The target is a histidine kinase from Flavobacteriia.

Target sequence: MNWKSQIETAFDAHLALCKNLQAEHPHYNWVGFYWMDSEARMLELGAYVGASTDHTRIPYGKGICGQVAESGEVFVVPDVSAQDNYLACSIETQSEIVVPIYKDGELIGQLDIDSHTKDAFSPADQAKLEAVCRAVADAL

Starting minibinder sequence: NFIELEGVILTKEEAEEIFEESFPIFKYLKDKREKGKNFSEKEKQFKKKMTTIALLLKVKLLFLELQ

The two are predicted to dock like this:
């Protein structure tokens, strides 16, 4: 299934969600969505809040986001400086979580959150963000 | 047991009711898209606003339950 049109229609909703997540969690310093381009094996940057980034397209396998595009599993990184395969969005980033988004069993994208604090993402954060990703998929 | 959306304070029950009342609207819009019909500009703007409201309501309700 190609979800590109539905994702584009929901851009404003995704941006509003990013703003709300950041406003409610001061340690969520960058909040954004990447969507799968499975034909090109690239992630495409969607709605986000936080520092500007040049990583508007990320190859599968590159960085934390690219690893999740391949694994389809959540990746919680307590300290990005310990990662060999890390693609910096901001010099200030210390920790990161990337949560996959599944629609009808298909990996269609991910929610990516960076923090300027190490170890910012607890199991409770992960559970909450997984619920957010399910809600995002259900609304498509 | 309260959420805030667009400056409006809602009880959990009010938010749940509003979210459920949005379903017929989304069903109408989904059915129209699947039939390949074009949306008017007013319908496009309405869908965008309703999508934002529904998604934020759902997420805020989830956060209340998870506390």
């Amino acid at each position: 299934m190609n979800w590109k049109s539905q994702i584009e229609t929901a851009f404003d909703a995704h941006l509003a969600l990013c703003k709300n997540l950041q406003a409610e969690h001061p340690h969520y310093n960058w909040v954004g969505f990447y969507w799968m381009d499975s034909e090109a094996r690239m992630l495409e940057l969607g709605a986000y809040v936080g520092a500007s980034t040049d990583h508007t397209r990320i190859p599968y396998g590159k960085g934390i986001c690219g690893q999740v595009a391949e694994s389809g599993e959540v990746f919680v990184v307590p300290d990005v400086s310990a990662q060999d395969n890390y693609l910096a969005c901001s010099i200030e980033t210390q920790s990161e979580i990337v949560v996959p988004i599944y629609k009808d069993g298909e990996l269609i994208g991910q929610l990516d959150i960076d923090s300027h604090t190490k170890d910012a993402f607890s199991p409770a954060d992960q559970a909450k963000l997984e619920a957010v990703c399910r809600a995002v998929a259900d609304a498509l | 047991n309260f959420i805030e959306l667009e400056g409006v304070i809602l009880t959990k029950e009010e938010a749940e009711e509003i979210f459920e009342e949005s379903f017929p609207i989304f069903k109408y819009l989904k059915d129209k898209r699947e039939k390949g019909k074009n949306f008017s500009e007013k319908e496009k703007q309405f869908k965008k606003k309703m999508t934002t409201i529904a998604l934020l309501l759902k997420v805020k309700l989830l956060f209340l339950e998870l506390q």

All structures and binding outcomes described here come from computation rather than experiment.

In step 1, the binder mutation L66→M is predicted to be favorable for binding. L66, near the end of the binder's second helix, rests against target K128. Methionine keeps that contact and also reaches target A127, while binder V59 gains a contact with target V132. The longer, more flexible side chain probably fits this edge of the site better. The variant becomes the running best.

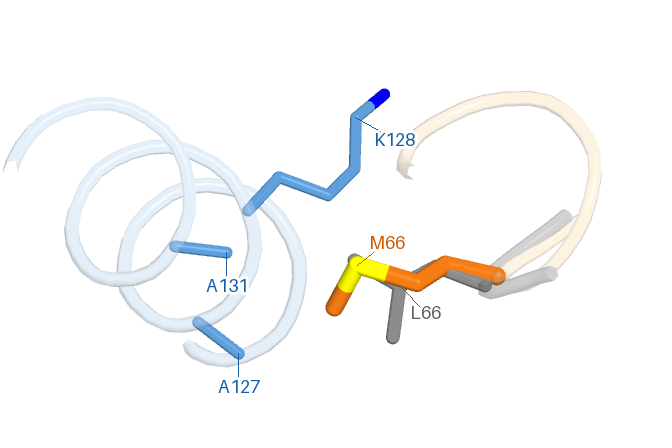
L66→M beside target A127, K128 and A131, with the old side chain in gray, the new one in orange and target residues in blue. Dashes in these pictures mark polar contacts in a single prediction; the text counts only contacts that most of the models share.

In step 2, the predicted effect of P24→A + K44→L on binding, judged against the running best, is an improvement. Neither position holds a steady contact with the target before or after, so contacts do not explain the gain. Proline disrupts helices, and its removal may steady the binder's first helix, but that cannot be separated from the change in the second helix. Both mutations are carried forward.

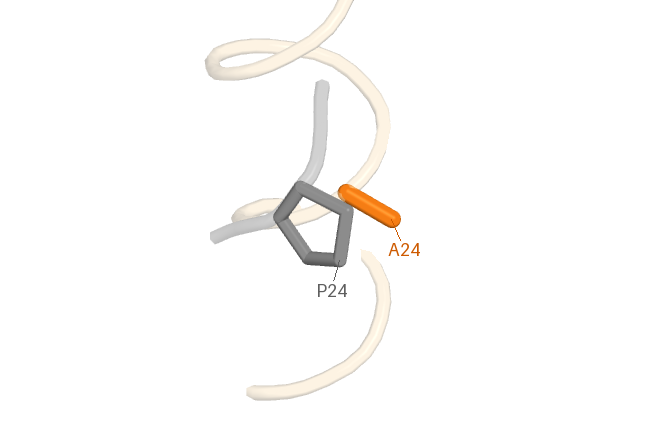
P24→A, with no target residue near enough to be drawn.

In step 3, T52→N + M66→L is, in terms of predicted binding, a large setback from the running best. In the binder's second helix, T52 sits against target A13 and hydrogen-bonds to its backbone, while M66 meets target A127 and K128. The variant cannot be placed reliably on the target. Asparagine may fail to reproduce the close fit of threonine, although the pair also undoes step 1. Neither mutation is kept.

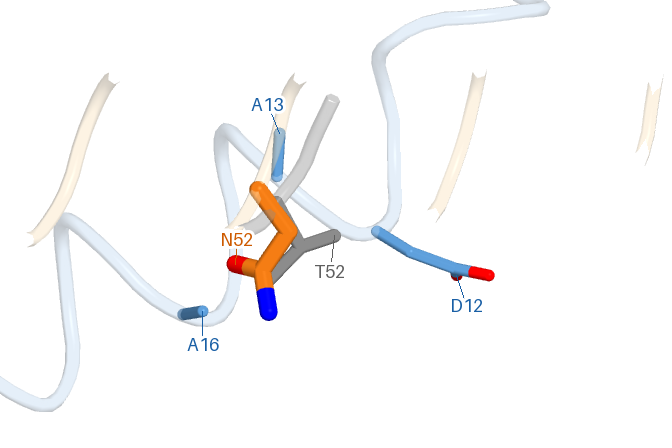
T52→N with target D12, A13 and A16.

In step 4, the L55→H variant is predicted to perform far worse against the target than the running best. Binder L55, midway along the second helix, lies among target A13, L17, A135 and V136, all nonpolar. With histidine, no dependable binding arrangement emerges. A polar ring is probably costly to bury among side chains that offer it no hydrogen bonds, and leucine stays.

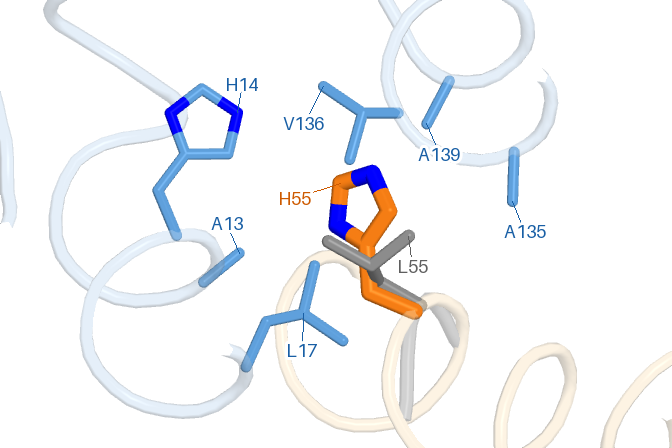
L55→H with target A13, H14, L17, A135, V136 and A139.

In step 5, Q45→E + F63→I is predicted to be strongly unfavorable for binding. Both positions are in the binder's second helix, where residue 45 has no lasting target contact in either form. F63 spans target L21, K128 and V132, whereas isoleucine reaches only K128. Loss of the broad aromatic surface is a likely cause, though the added negative charge may contribute. The pair is dropped.

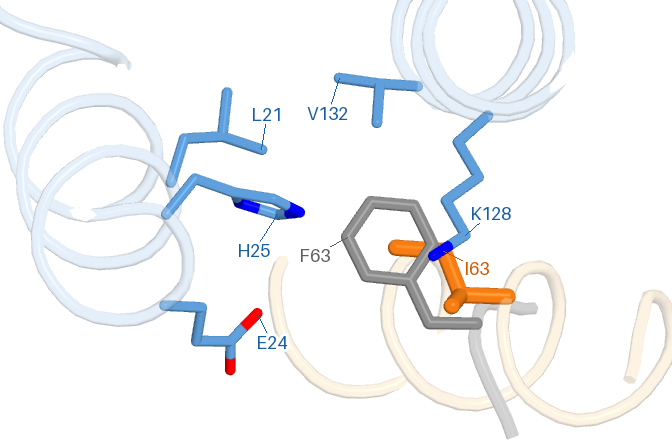
F63→I with target L21, E24, H25, K128 and V132.

In step 6, the computed effect of K58→V + L62→V on binding is a reduction from the running best. In the binder's second helix, K58 only grazes target A135, while V58 lies against both V132 and A135. Binder residue 62 trades target A131 for K128. The binder shifts, bringing its F19, F23 and F26 onto target A135, D138 and A139, respectively, but separating its L56 from target L17 and its V59 and F63 from target V132. The new contacts apparently do not repay the lost central packing, and the running best stands.

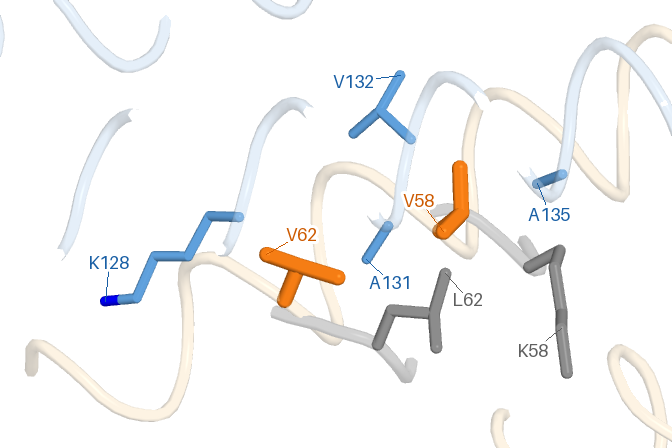
K58→V + L62→V with target K128, A131, V132 and A135.

In step 7, L55→R + K58→T falls far behind the running best in modelled binding. The pair replaces the leucine nestled among target A13, L17, A135 and V136 and the lysine that brushes A135, and the binder's placement becomes uncertain. Burying a charge at position 55 is a plausible cause, consistent with the histidine result, but the threonine is not tested alone. Both are discarded.

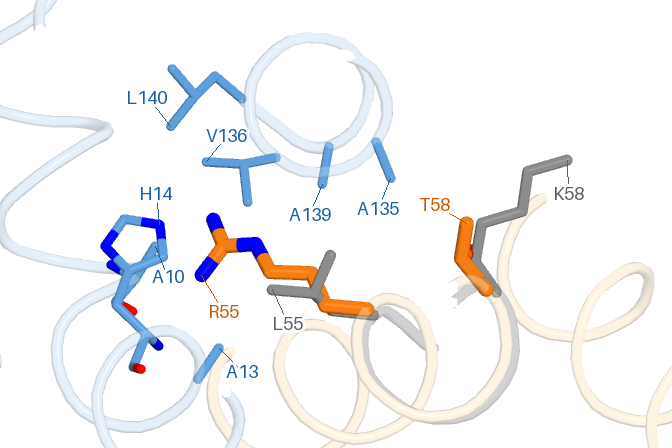
L55→R + K58→T, laid onto the earlier design's pose, with target A10, A13, H14, A135, V136, A139 and L140.

In step 8, the K60→H variant is expected to bind the target far less well than the running best. K60, in the binder's second helix, forms a salt bridge with target E24, whereas histidine finds no steady partner. Binder K58 gains packing against target A135 and a salt bridge with target D138, without rescuing the variant. Histidine, shorter and mostly uncharged, probably lacks the reach and charge suited to this position. Lysine is retained.

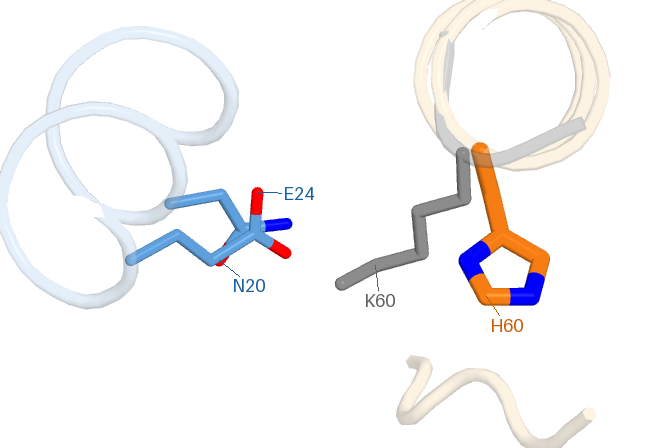
K60→H with target N20 and E24.

In step 9, L62→F + F63→Q is computed to be highly unfavorable for binding. In the running best, L62 covers target A131 and F63 covers target L21, K128 and V132. The variant has no trustworthy pose from which to read new contacts. Crowding at position 62, a polar amide at position 63, or both could be responsible. Neither mutation is adopted.

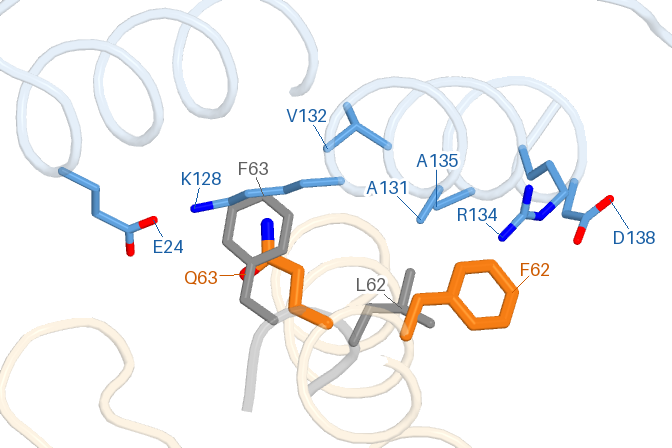
L62→F + F63→Q with target E24, K128, A131, V132, R134, A135 and D138.

In step 10, the effect of K58→V + V59→I on predicted binding, relative to the running best, is a reduction. V58 again replaces a light touch on target A135 with packing against V132 and A135. Binder residue 59 keeps target L17 but exchanges V132 for N20 and L21. The pose moves, so that binder F23 meets target A135 and D138 and binder F26 meets target A139, while binder L56, F63 and M66 lose target L17, V132 and A127, respectively. The resemblance to step 6 suggests that V58 draws the binder out of position, although neither step isolates it. The pair is set aside.

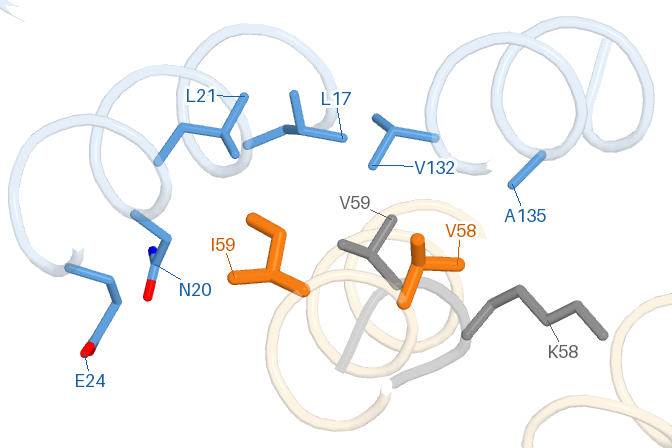
K58→V + V59→I with target L17, N20, L21, E24, V132 and A135.

In step 11, I18→K is, in terms of predicted binding, an improvement over the running best. Residue 18, in the binder's first helix, has no stable target contact as either isoleucine or lysine. Farther along that helix, however, F26 now lies against target A139 and L140, and K30 hydrogen-bonds to the backbone of target L140. The benefit appears indirect, perhaps through a change in how the helix sits. K18 is carried forward.

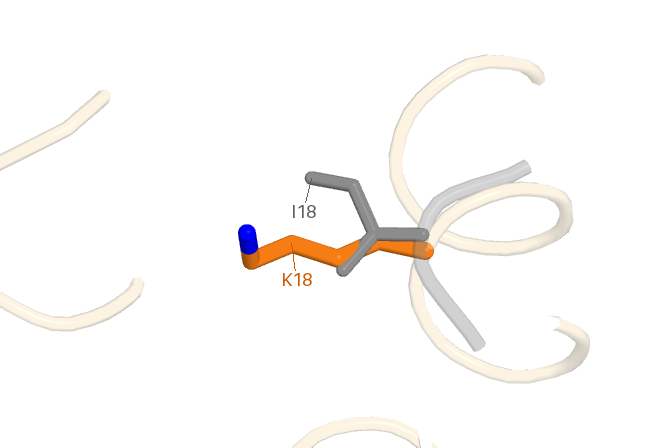
I18→K, with no target residue close enough to be shown.

In step 12, the K48→S variant is predicted to perform on par with the running best. K48, in the binder's second helix, leans on target T9, while the shorter serine only skims target T9 and D12. The lysine's packing therefore seems to contribute little. The running best is unchanged.

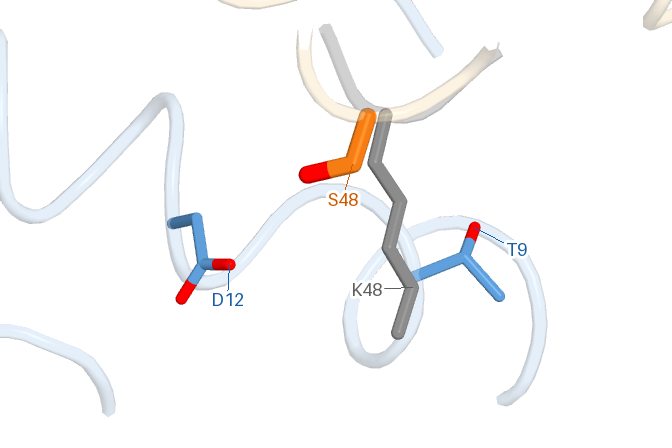
K48→S with target T9 and D12.

In step 13, K30→R is predicted to be neutral for binding. Arginine preserves the hydrogen bond to the backbone of target L140 and remains near the like charge of target K103, but no longer packs against L140. The salt bridge from binder K60 to target E24 also disappears, which suggests that its loss alone may not explain step 8. K30 stays.

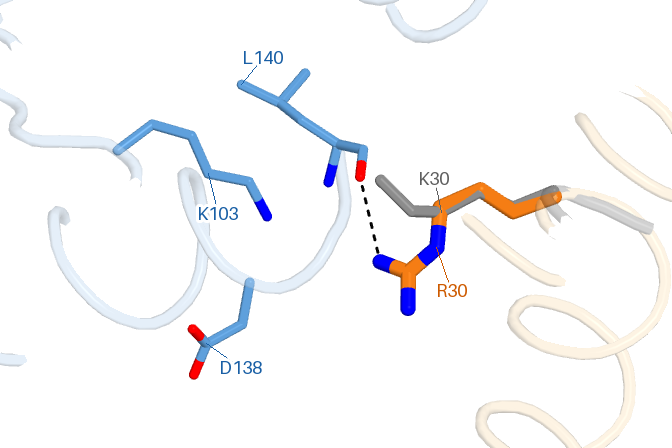
K30→R with target K103, D138 and L140.

In step 14, the modelled effect of F26→M + L62→I on binding, judged against the running best, is neutral. Binder residue 26 keeps target A139 but loses L140, while residue 62 extends from target A131 to K128 and V132 as well. Binder K27 gains a hydrogen bond to the backbone of target D138 but approaches the positive target K103, and binder R33 hydrogen-bonds to target T9. Meanwhile, binder K30 loses its bond to target L140, and binder L55 and F63 lose target A13 and V132, respectively. Gains and losses seem to cancel, and the pair is not kept.

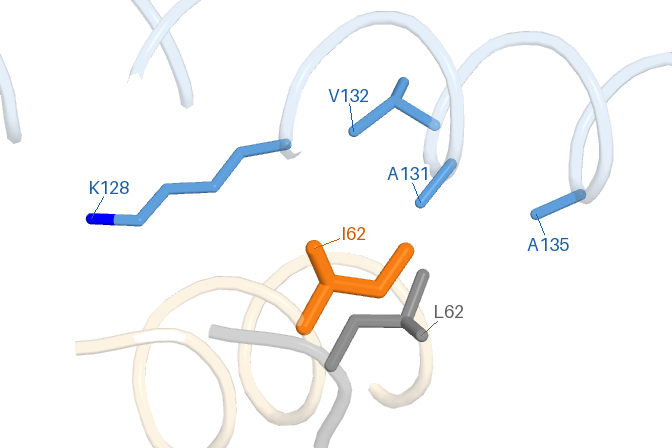
L62→I with target K128, A131, V132 and A135.

In step 15, S40→T + K47→L improves on the running best in predicted binding. Residue 40, in a binder loop, makes no consistent target contact either way. In the second helix, K47 scarcely reaches target T9, whereas leucine settles against it. Binder R33 gains hydrogen bonds to target S5 and T9, and binder T51 meets target A10. Leucine may suit the methyl group of T9 and help close this end of the interface, though the loop mutation could share the credit. Both are carried forward.

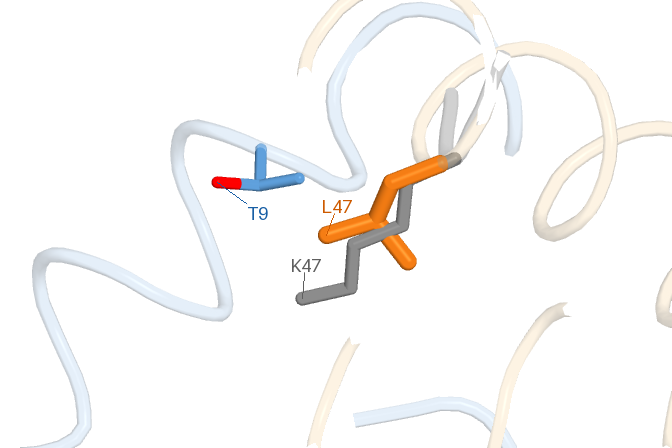
K47→L with target T9.

In step 16, the F26→Y + F63→H variant is predicted to perform worse against the target than the running best. Tyrosine hydrogen-bonds to the backbone of target A139 and L140 but packs only against A139. Binder F63 by now contacts target L21, H25, K128 and V132, whereas histidine touches and hydrogen-bonds to target E24 and K128. Binder R33, L56 and K60 also lose their links to target S5, L17 and E24, respectively. The added hydrogen bonds appear to be a poor exchange for nonpolar packing, and both phenylalanines remain.

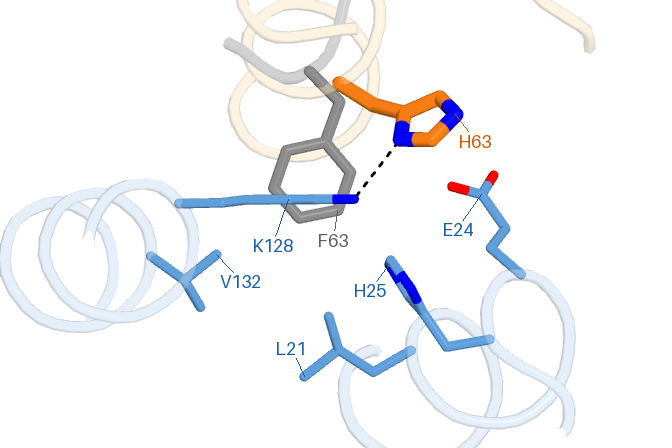
F63→H with target L21, E24, H25, K128 and V132.

In step 17, E34→M is neither a gain nor a loss in predicted binding relative to the running best. E34, in the binder's first helix, makes only glancing contact with target Q6, and methionine does the same with target M1. The position seems too peripheral for this exchange to matter, and E34 is retained.

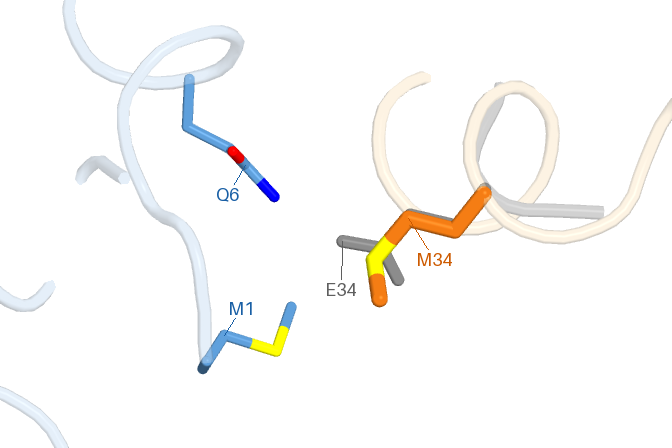
E34→M with target M1 and Q6.

The best design overall is the variant from step 15, which carries I18→K + P24→A + S40→T + K44→L + K47→L + L66→M. It is predicted to bind far better than the starting design, with a confidently modelled interface.

Final minibinder sequence: NFIELEGVILTKEEAEEKFEESFAIFKYLKDKREKGKNFTEKELQFLKKMTTIALLLKVKLLFLEMQ

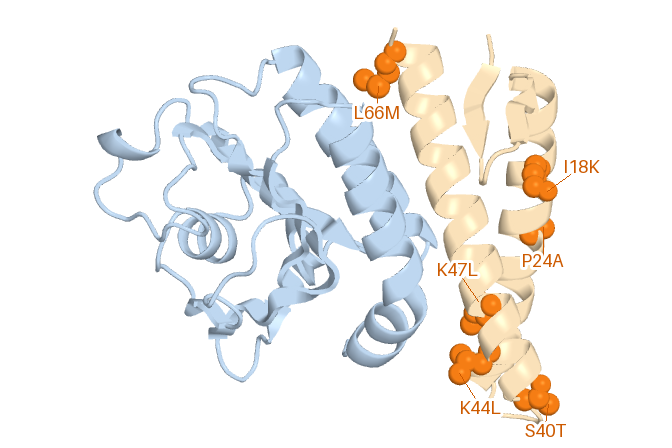
The whole final complex, with the target in pale blue, the binder in pale orange and side chains that differ from the start as orange spheres.

For this target, the predictions favor a binder helix that lays a largely nonpolar face across the target's helices. At its center, binder L55 meets target A13, L17, A135 and V136, supported by binder T51, T52, L56, V59 and L62, with T52 adding a hydrogen bond to the target backbone. A broad nonpolar ring appears preferred at binder position 63, over target L21, H25, K128 and V132. Methionine is favored over leucine at position 66, and lysine over histidine at position 60, opposite target E24. At the other end, the best design places its L47 and R33 against target T9, while its F26 and K30 engage the target's C-terminal residues. Positions without direct contacts, such as binder 18, also matter, whereas the substitutions tried at 30, 34 and 48 make little difference.

The predictions disfavor polar or charged side chains at binder position 55. They also disfavor variants with smaller or more polar residues at 63, asparagine at 52 or valine at 58, although that evidence comes from paired mutations. New contacts at the rim are not expected to improve binding when they come at the expense of the central nonpolar packing.